# Variants of a nanobody against holo-[acyl-carrier-protein] synthase

The target was holo-[acyl-carrier-protein] synthase from Chlamydiota: MIRGLGIDIIEVARINKVLEGENGRSFLERVFTSTESDYCRRHRSSAKHFAGRWAAKEAIAKALGTGLREEINWTDIEILNDDQGKPYVILSGRLNQKFENPNIMISISHCDTHASAVAIWTT

The starting nanobody, numbered sequentially rather than by an antibody scheme, was: EVQLVESGGGLVQPGGSLTLSCAASGFTVGQYQMAWYRQAPGKKRELVAGINLLGTTKYMDSVKGRFTISRDNAKNSVYLQMNSLRAEDTAVYYCARIKRNSLSYERGADSWGQGTLVTVSS

The two are predicted to dock like this:
């Protein structure tokens, strides 16, 4: 049963602008775990991968409906990749407890200019 | 010390426009998500508009197309351009900073200004 659905789209250029500025390190530390940042930096087009993870975190928050009722920190949501490169979600203990261990499926896509993500909360 | 000082409120006729300003000190506005809230007499404070770390904006439904939030990093300021004002927009308007790590506007605010009164009356 689908309990929630979220989608987000972001311009890769917005990510590039922040990463190239003097506040890029602070941004990365705030929004992404070190594991996420390490994975994204392995790619030549790291900004696309950061943008995809940003969009995924926004999409997950929308799917859970939390913007109106529950505080979520950026690193409460971690987007990792399995051995085949497929993205999957790890939620913090606090979010898992609050939402009763939700099953979250995601898909991430990007082109040269945009990244998007969809998140589905199922039971 | 973190400070947020709102200005630009006043009395305006329905259909009119105002620009609210929020001058920040003690932090850099570009490093935080920022928001405008309002509180009408006898009502709870509600989110009006937000601007995230990437410059993407969000609006409550009743103000979409009429209000515009913006940020000027050089002046360390946030603005709310309010057009086509209605009597229902009458409220005290507050500028807020969102906690460094929070994704949420509504529950993430950690610093507030004193507010500026906007009155829309015929």
């Amino acid at each position: 049963m689908i309990r929630g659905l979220g989608i987000d789209i972001i311009e890769v250029a917005r990510i590039n602008k922040v990463l190239e500025g003097e506040n890029g390190r602070s941004f990365l530390e705030r929004v992404f775990t070190s594991t996420e940042s390490d994975y994204c930096r392995r790619h030549r087009s790291s900004a696309k991968h950061f943008a995809g993870r940003w969009a995924a975190k926004e999409a997950i928050a929308k799917a859970l409906g939390t913007g109106l009722r529950e505080e979520i920190n950026w690193t409460d949501i971690e987007i990792l990749n399995d051995d085949q490169g497929k993205p999957y979600v790890i939620l913090s203990g606090r979010l898992n407890q609050k939402f009763e261990n939700p099953n979250i499926m995601i898909s991430i896509s990007h082109c040269d200019t945009h990244a998007s993500a969809v998140a589905i909360w199922t039971t | 010390e973190v400070q947020l000082v709102e200005s630009g409120g006043g009395l305006v006729q329905p259909g009119g426009s105002l620009t609210l300003s929020c001058a920040a000190s003690g932090f850099t506005v570009g490093q935080y998500q920022m928001a405008w809230y309002r509180q009408a007499p006898g009502k709870k404070r509600e989110l009006v508009a937000g601007i995230n770390l990437l410059g993407t904006t969000k609006y409550m439904d009743s103000v979409k197309g009429r209000f515009t939030i913006s940020r000027d990093n050089a002046k360390n300021s946030v603005y709310l351009q309010m057009n086509s004002l209605r009597a229902e927009d009458t409220a005290v308007y507050y500028c807020a900073r969102i906690k460094r790590n929070s994704l949420s506007y509504e529950r993430g605010a950690d610093s507030w200004g004193q507010g500026t009164l906007v009155t829309v009356s015929s």

All structures and changes in binding described here came from computation, not measurement.

## K99Y+R100Q

The first candidate altered the binder's CDR3, where Lys99 formed a salt bridge with target Glu71, and Arg100 hydrogen-bonded to target Ser26 and lay against Arg30. Carrying both replacements, the binder was predicted to be impaired relative to the start, which was retained. Tyr99 made no lasting contact, while Gln100 stayed against Arg30 and added a backbone hydrogen bond. Neighboring CDR3 contacts also disappeared, and neither replacement could be blamed alone.

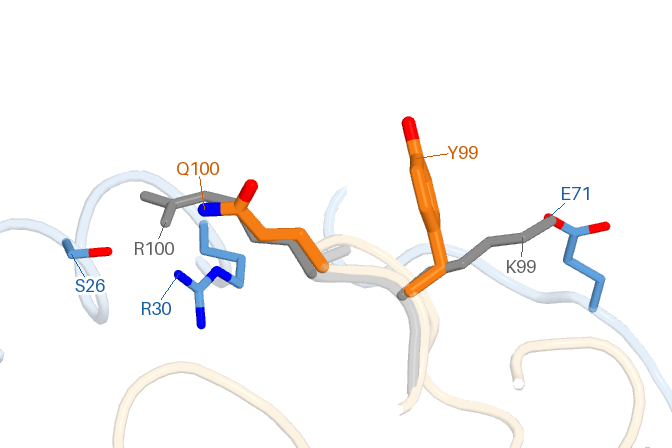
K99Y+R100Q, with old side chains in gray, new ones in orange, and target Ser26, Arg30 and Glu71 in blue. Here and below, any dashes link polar atoms that lie close in one sampled model; the text goes by what most predictions agree on, which may be fewer bonds.

## L53H

Histidine replaced Leu53 of CDR2, which rested on target Phe27 and Trp54. Given L53H, the model expected greatly diminished binding. No reliable complex emerged, probably because a polar imidazole suited these aromatic rings less well than a hydrocarbon side chain.

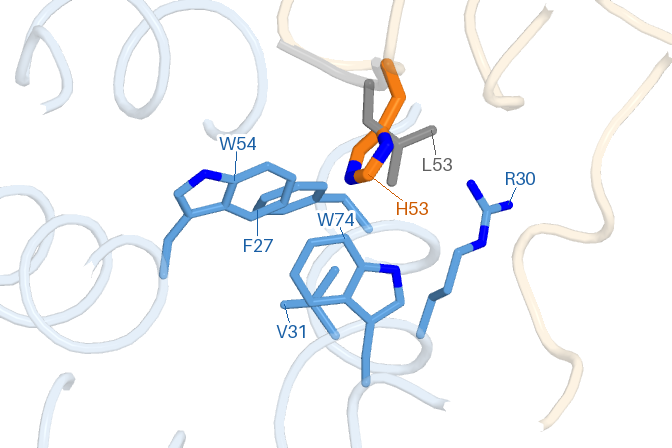
L53H, overlaid on the earlier pose, with target Phe27, Val31 and Trp54.

## S102L+E106L

Leucines replaced CDR3 Ser102, which had a backbone hydrogen bond with target Trp74, and Glu106, which touched target Leu68. The pair was predicted to be roughly neutral and was not kept. Leu102 met target Glu71 but lacked the hydrogen bond, and Leu106 found no stable partner, so the added hydrophobic surface apparently bought little.

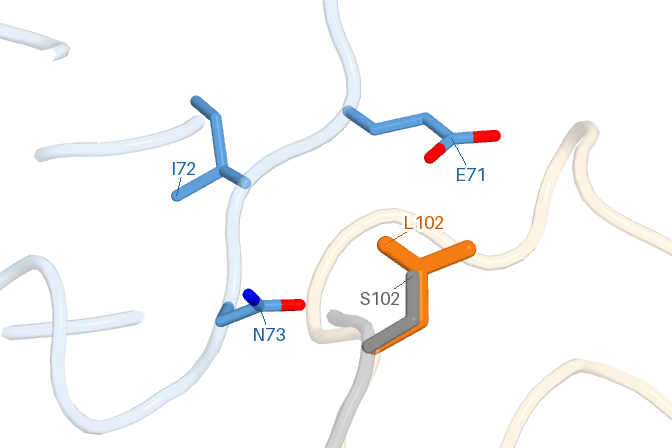
S102L beside target Glu71, Ile72 and Asn73.

## L54W

Tryptophan replaced CDR2 Leu54, which sat in a largely helical target pocket of Ile10, Arg14, Ile15, Val18, Phe27 and Trp54, with a backbone hydrogen bond to Arg14. Predicted binding after L54W was much weaker than for the best design so far. The binder could not be placed with confidence, suggesting that the indole was too large for the pocket.

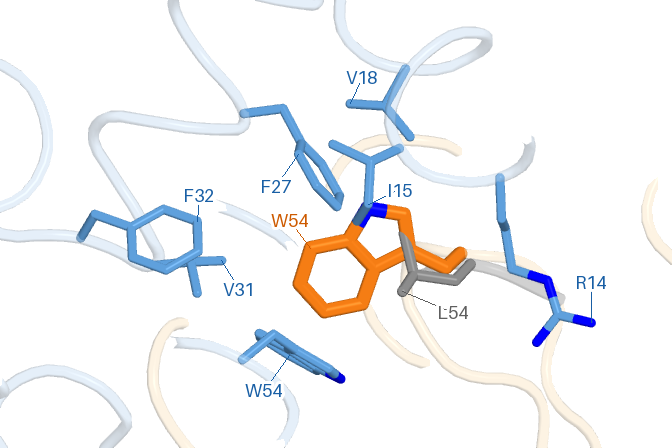
L54W among target Arg14, Ile15, Val18, Phe27 and Trp54.

## L103F

Leu103 of CDR3 lay against target Ala61, Ile72 and Trp74, its backbone hydrogen-bonded to that of Ile72. Following L103F, the binder was modelled to bind more weakly. Phe103 kept these contacts and reached target Lys57, Glu58 and Asn73, but binder Ser102 lost its bond to Trp74, and binder Arg107 left target Glu70. The rigid ring may have fitted at the expense of the surrounding loop.

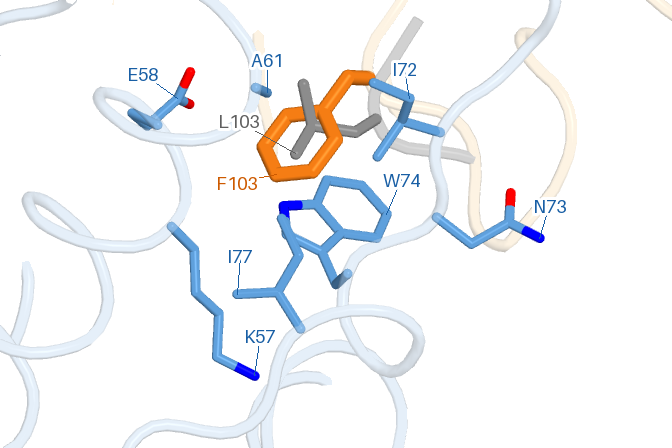
L103F among target Lys57, Glu58, Ala61, Ile72 and Trp74.

## R100K

Lysine replaced binder Arg100, beside target Ser26 and Arg30. The variant was expected to bind about as well as the best design so far and was set aside. Lys100 still placed a positive charge near Arg30 but lacked the hydrogen bond to Ser26, which therefore seemed dispensable.

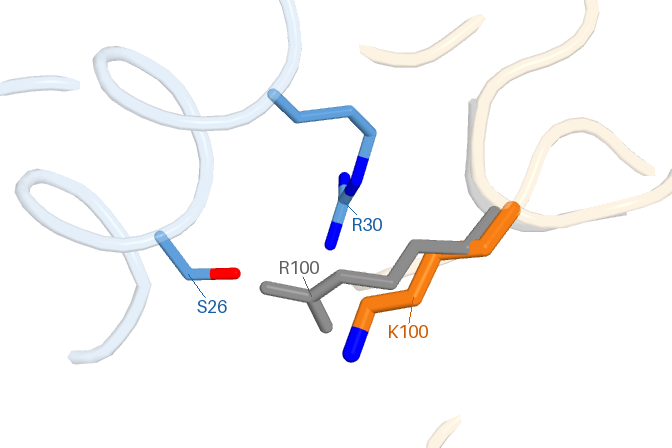
R100K beside target Ser26 and Arg30.

## L54M

Methionine replaced binder Leu54 in the pocket around target Ile15 and Phe27. With L54M, computed binding was impaired relative to the best design so far. The contacts were unchanged and did not explain the loss, although ordering a more flexible side chain may have carried a cost.

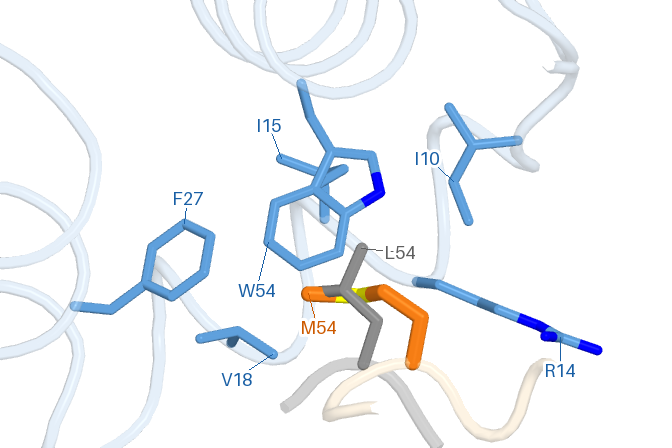
L54M among target Ile10, Ile15, Val18, Phe27 and Trp54.

## L103N

Asparagine replaced binder Leu103, which contacted target Ala61, Ile72 and Trp74. Given this replacement, the model anticipated sharply diminished binding. It found no dependable pose. Because asparagine is close to leucine in size, the likely cause was a polar amide among nonpolar neighbors.

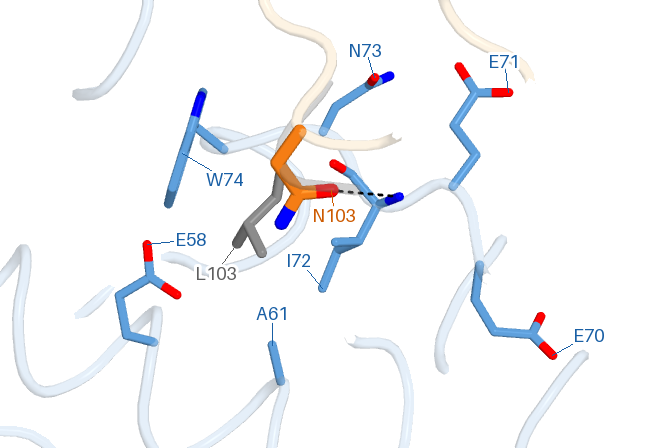
L103N near target Ala61, Ile72 and Trp74.

## L54T

Threonine replaced binder Leu54 against target Ile10, Ile15, Val18 and their neighbors. L54T was predicted to be strongly unfavorable. The binding geometry became uncertain, plausibly because threonine brought a hydroxyl group into a mostly hydrophobic pocket.

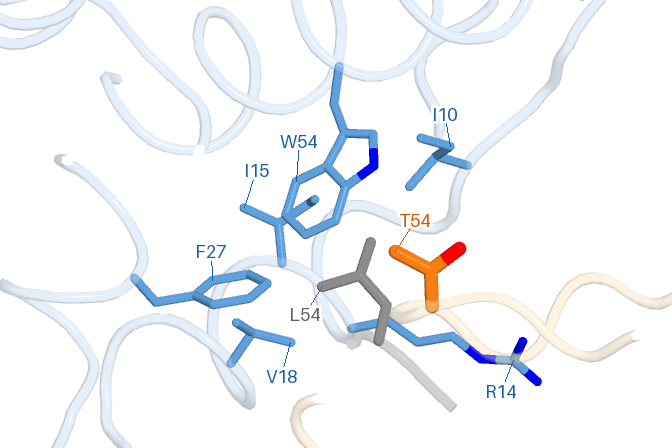
L54T among target Ile10, Ile15, Val18 and Phe27.

## Y32V+L54Y

This candidate changed CDR1 Tyr32, which only grazed target Arg30, together with the pocket-filling binder Leu54. Modelled binding after Y32V+L54Y was far weaker, leaving the start as the best design so far. No trustworthy complex was obtained. Tyrosine may have overfilled the pocket, though a cost from Y32V could not be excluded.

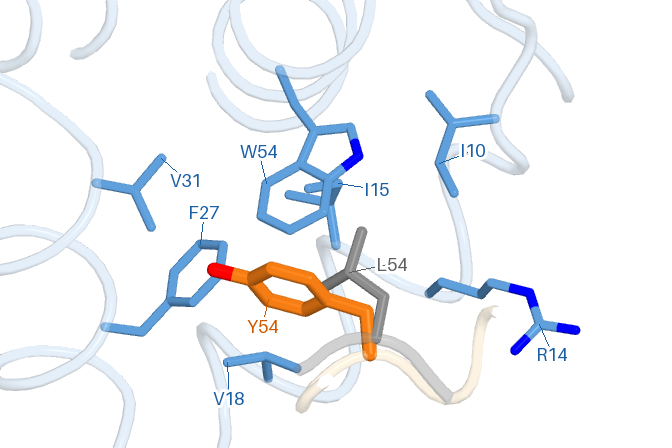
L54Y, overlaid on the earlier pose, with target Ile15, Val18, Phe27 and Trp54.

## R100P

Proline replaced binder Arg100, which bonded to target Ser26 and sat near the likewise positive Arg30. Following R100P, the binder was predicted to bind more strongly, and it became the best design so far. Pro100 kept contact with Arg30 and gave up the hydrogen bond. Relief of charge repulsion, which lysine had not offered, may have helped, as may a stiffer loop. Glutamine had also removed the charge, but its effect was confounded with that of K99Y.

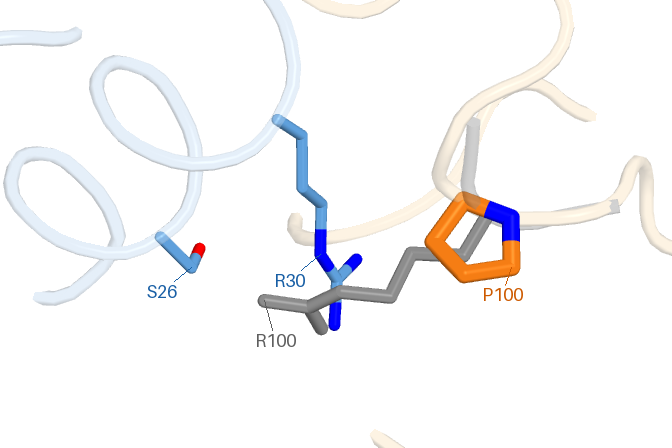
R100P beside target Ser26 and Arg30.

## T28Q

Glutamine replaced CDR1 Thr28, which had no persistent target contact. The variant was expected to bind about as tightly as the R100P design and was not adopted. Gln28 merely brushed target Asn23, consistent with a peripheral position.

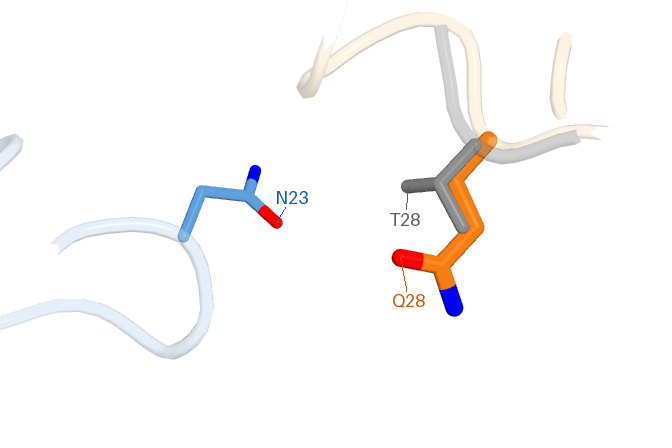
T28Q near target Asn23.

## K58L+K99N

Two binder lysines were replaced: Lys58 in CDR2, without a regular target partner, and Lys99, paired with target Glu71. Carrying K58L+K99N, the binder was impaired in predicted binding relative to the R100P design. Leu58 remained unengaged and Asn99 scarcely reached Glu71. The lost salt bridge was one possible cause, and an indirect effect of K58L another.

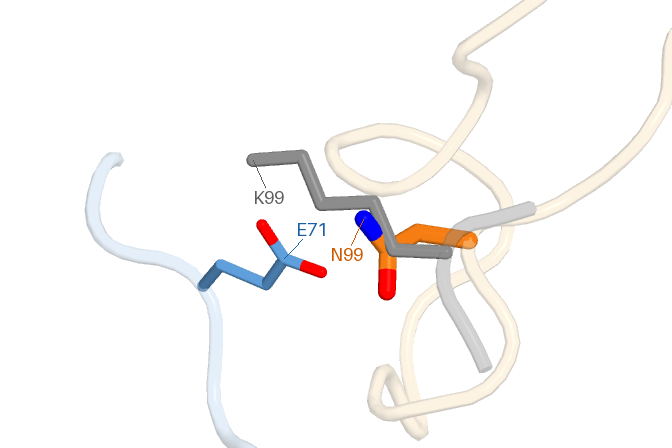
K99N beside target Glu71.

## L54I+L103M

Binder Leu54, in the pocket around target Phe27, and binder Leu103, against target Lys57, Ala61, Ile72 and Trp74, were replaced together. Given L54I+L103M, the model expected improved binding, and both were carried forward with R100P.

Ile54 preserved leucine's contacts, Met103 added target Glu58 and Asn73, and binder Gln31 gained target Ser26. Phenylalanine at 103 had reached the same residues, so methionine's flexibility may have let it do so without disturbing the loop. Neither replacement was tested alone, however.

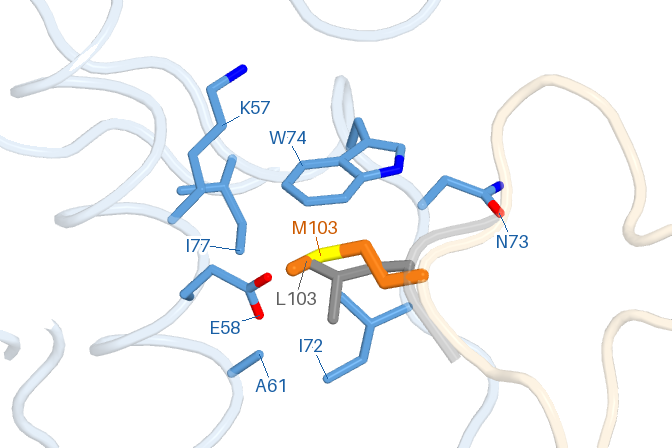
L103M among target Lys57, Glu58, Ala61, Ile72, Asn73 and Trp74.

## I54V+K99G

This candidate shortened binder Ile54, in the hydrophobic pocket, and removed the binder Lys99 side chain that paired with target Glu71. I54V+K99G was computed to be about neutral and was not retained. Val54 kept the backbone bond to target Arg14 but packed only against Val18, Phe27 and Trp54. The salt bridge vanished, while binder Ser102 gained packing against Glu71. The contacts did not clearly explain this tolerance, but the bridge appeared nonessential here.

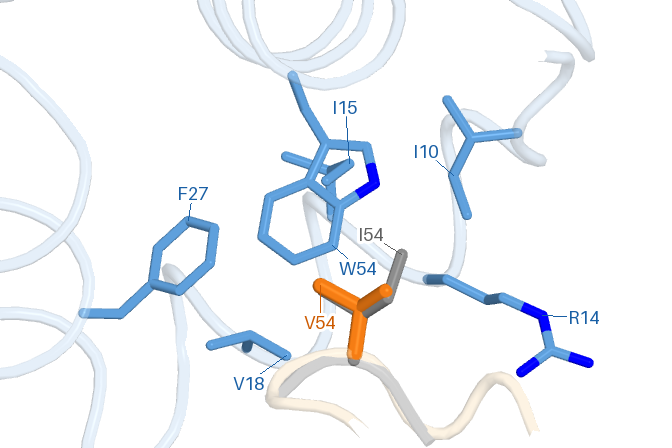
I54V among target Ile10, Ile15, Val18, Phe27 and Trp54.

## I54F+S102R

Phenylalanine replaced binder Ile54 in the pocket, and arginine replaced binder Ser102, then hydrogen-bonded to target Glu71 and Trp74. Predicted binding after the pair was far weaker than for the best design so far. Phe54 kept the pocket contacts, Arg102 lay against target Glu71 and Ile72 without the bond to Glu71, and binder Ser104 gained bonds to Ile72. However, binder Gln31, Tyr32 and Asn52 lost packing against target Ser26, Arg30 and Trp54, respectively. The ring may have displaced CDR1 and CDR2, although S102R could also have contributed.

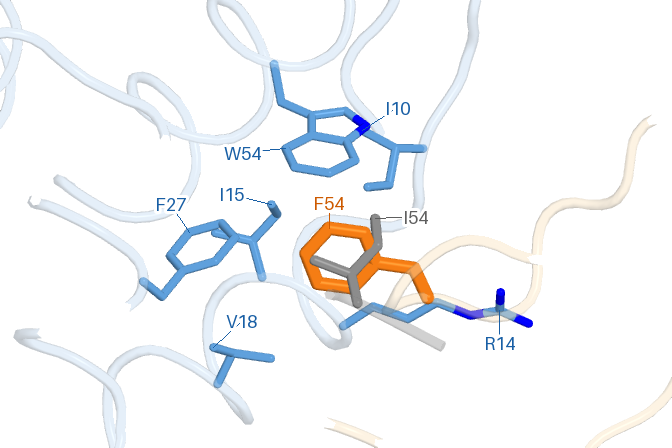
I54F among target Ile10, Ile15, Val18, Phe27 and Trp54.

## N52S

Serine replaced CDR2 Asn52, which leaned on target Trp54. Following N52S, the binder was expected to bind more strongly, and the replacement was kept. Ser52 maintained that contact, and binder Thr56 now met target Arg14. The smaller side chain perhaps let CDR2 settle closer.

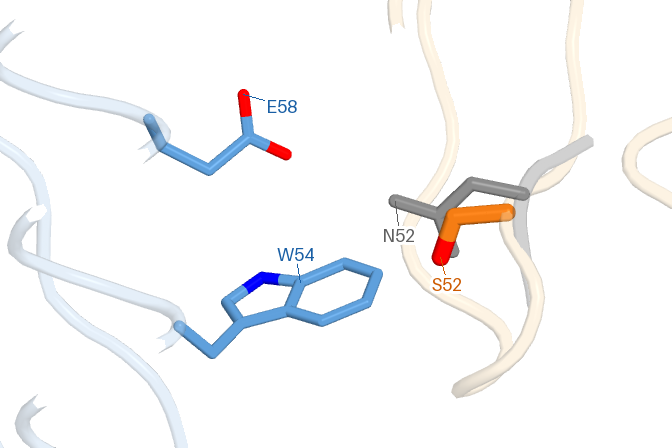
N52S beside target Trp54 and Glu58.

## G55W

Tryptophan replaced CDR2 Gly55, whose backbone hydrogen-bonded to target Arg14. The variant was predicted to bind about as well as the best design so far and was not carried forward. Trp55 kept the bond and reached target Lys17, a contact possibly too exposed to add much.

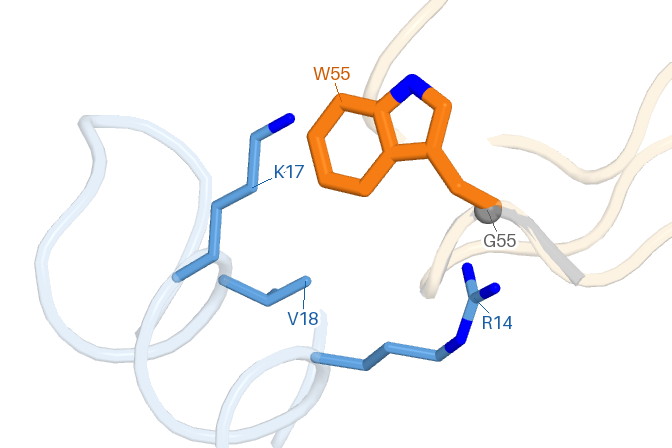
G55W near target Arg14, Lys17 and Val18.

## The final design and the target's preferences

The best design overall, predicted to bind far better than the start in a confidently modelled complex, carried N52S+L54I+R100P+L103M: EVQLVESGGGLVQPGGSLTLSCAASGFTVGQYQMAWYRQAPGKKRELVAGISLIGTTKYMDSVKGRFTISRDNAKNSVYLQMNSLRAEDTAVYYCARIKPNSMSYERGADSWGQGTLVTVSS

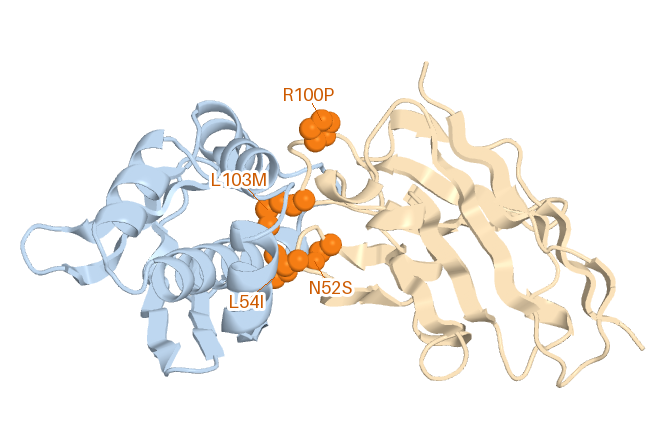
The final complex, with the target in pale blue, the binder in pale orange and the side chains of N52S+L54I+R100P+L103M as orange spheres.

The predictions favored a binder with two hydrophobic anchors. In CDR2, Leu53 covered target Phe27 and Trp54, and the adjoining pocket suited a branched aliphatic residue at binder position 54. In CDR3, position 103 suited a nonpolar, nonaromatic side chain against target Ala61, Ile72 and Trp74. Ile54 with Met103 was the best pairing retained.

Around these anchors, the predictions preferred a small serine at binder position 52, and proline over a positive residue at 100, opposite target Arg30. Binder Lys99 supplied a salt bridge that was not always needed, and larger side chains at 28 and 55 brought no clear gain. The predictions argued against polar residues at 53, 54 or 103, aromatic rings at 54 or 103, and methionine at 54, even where the new side chain touched as much of the target as before.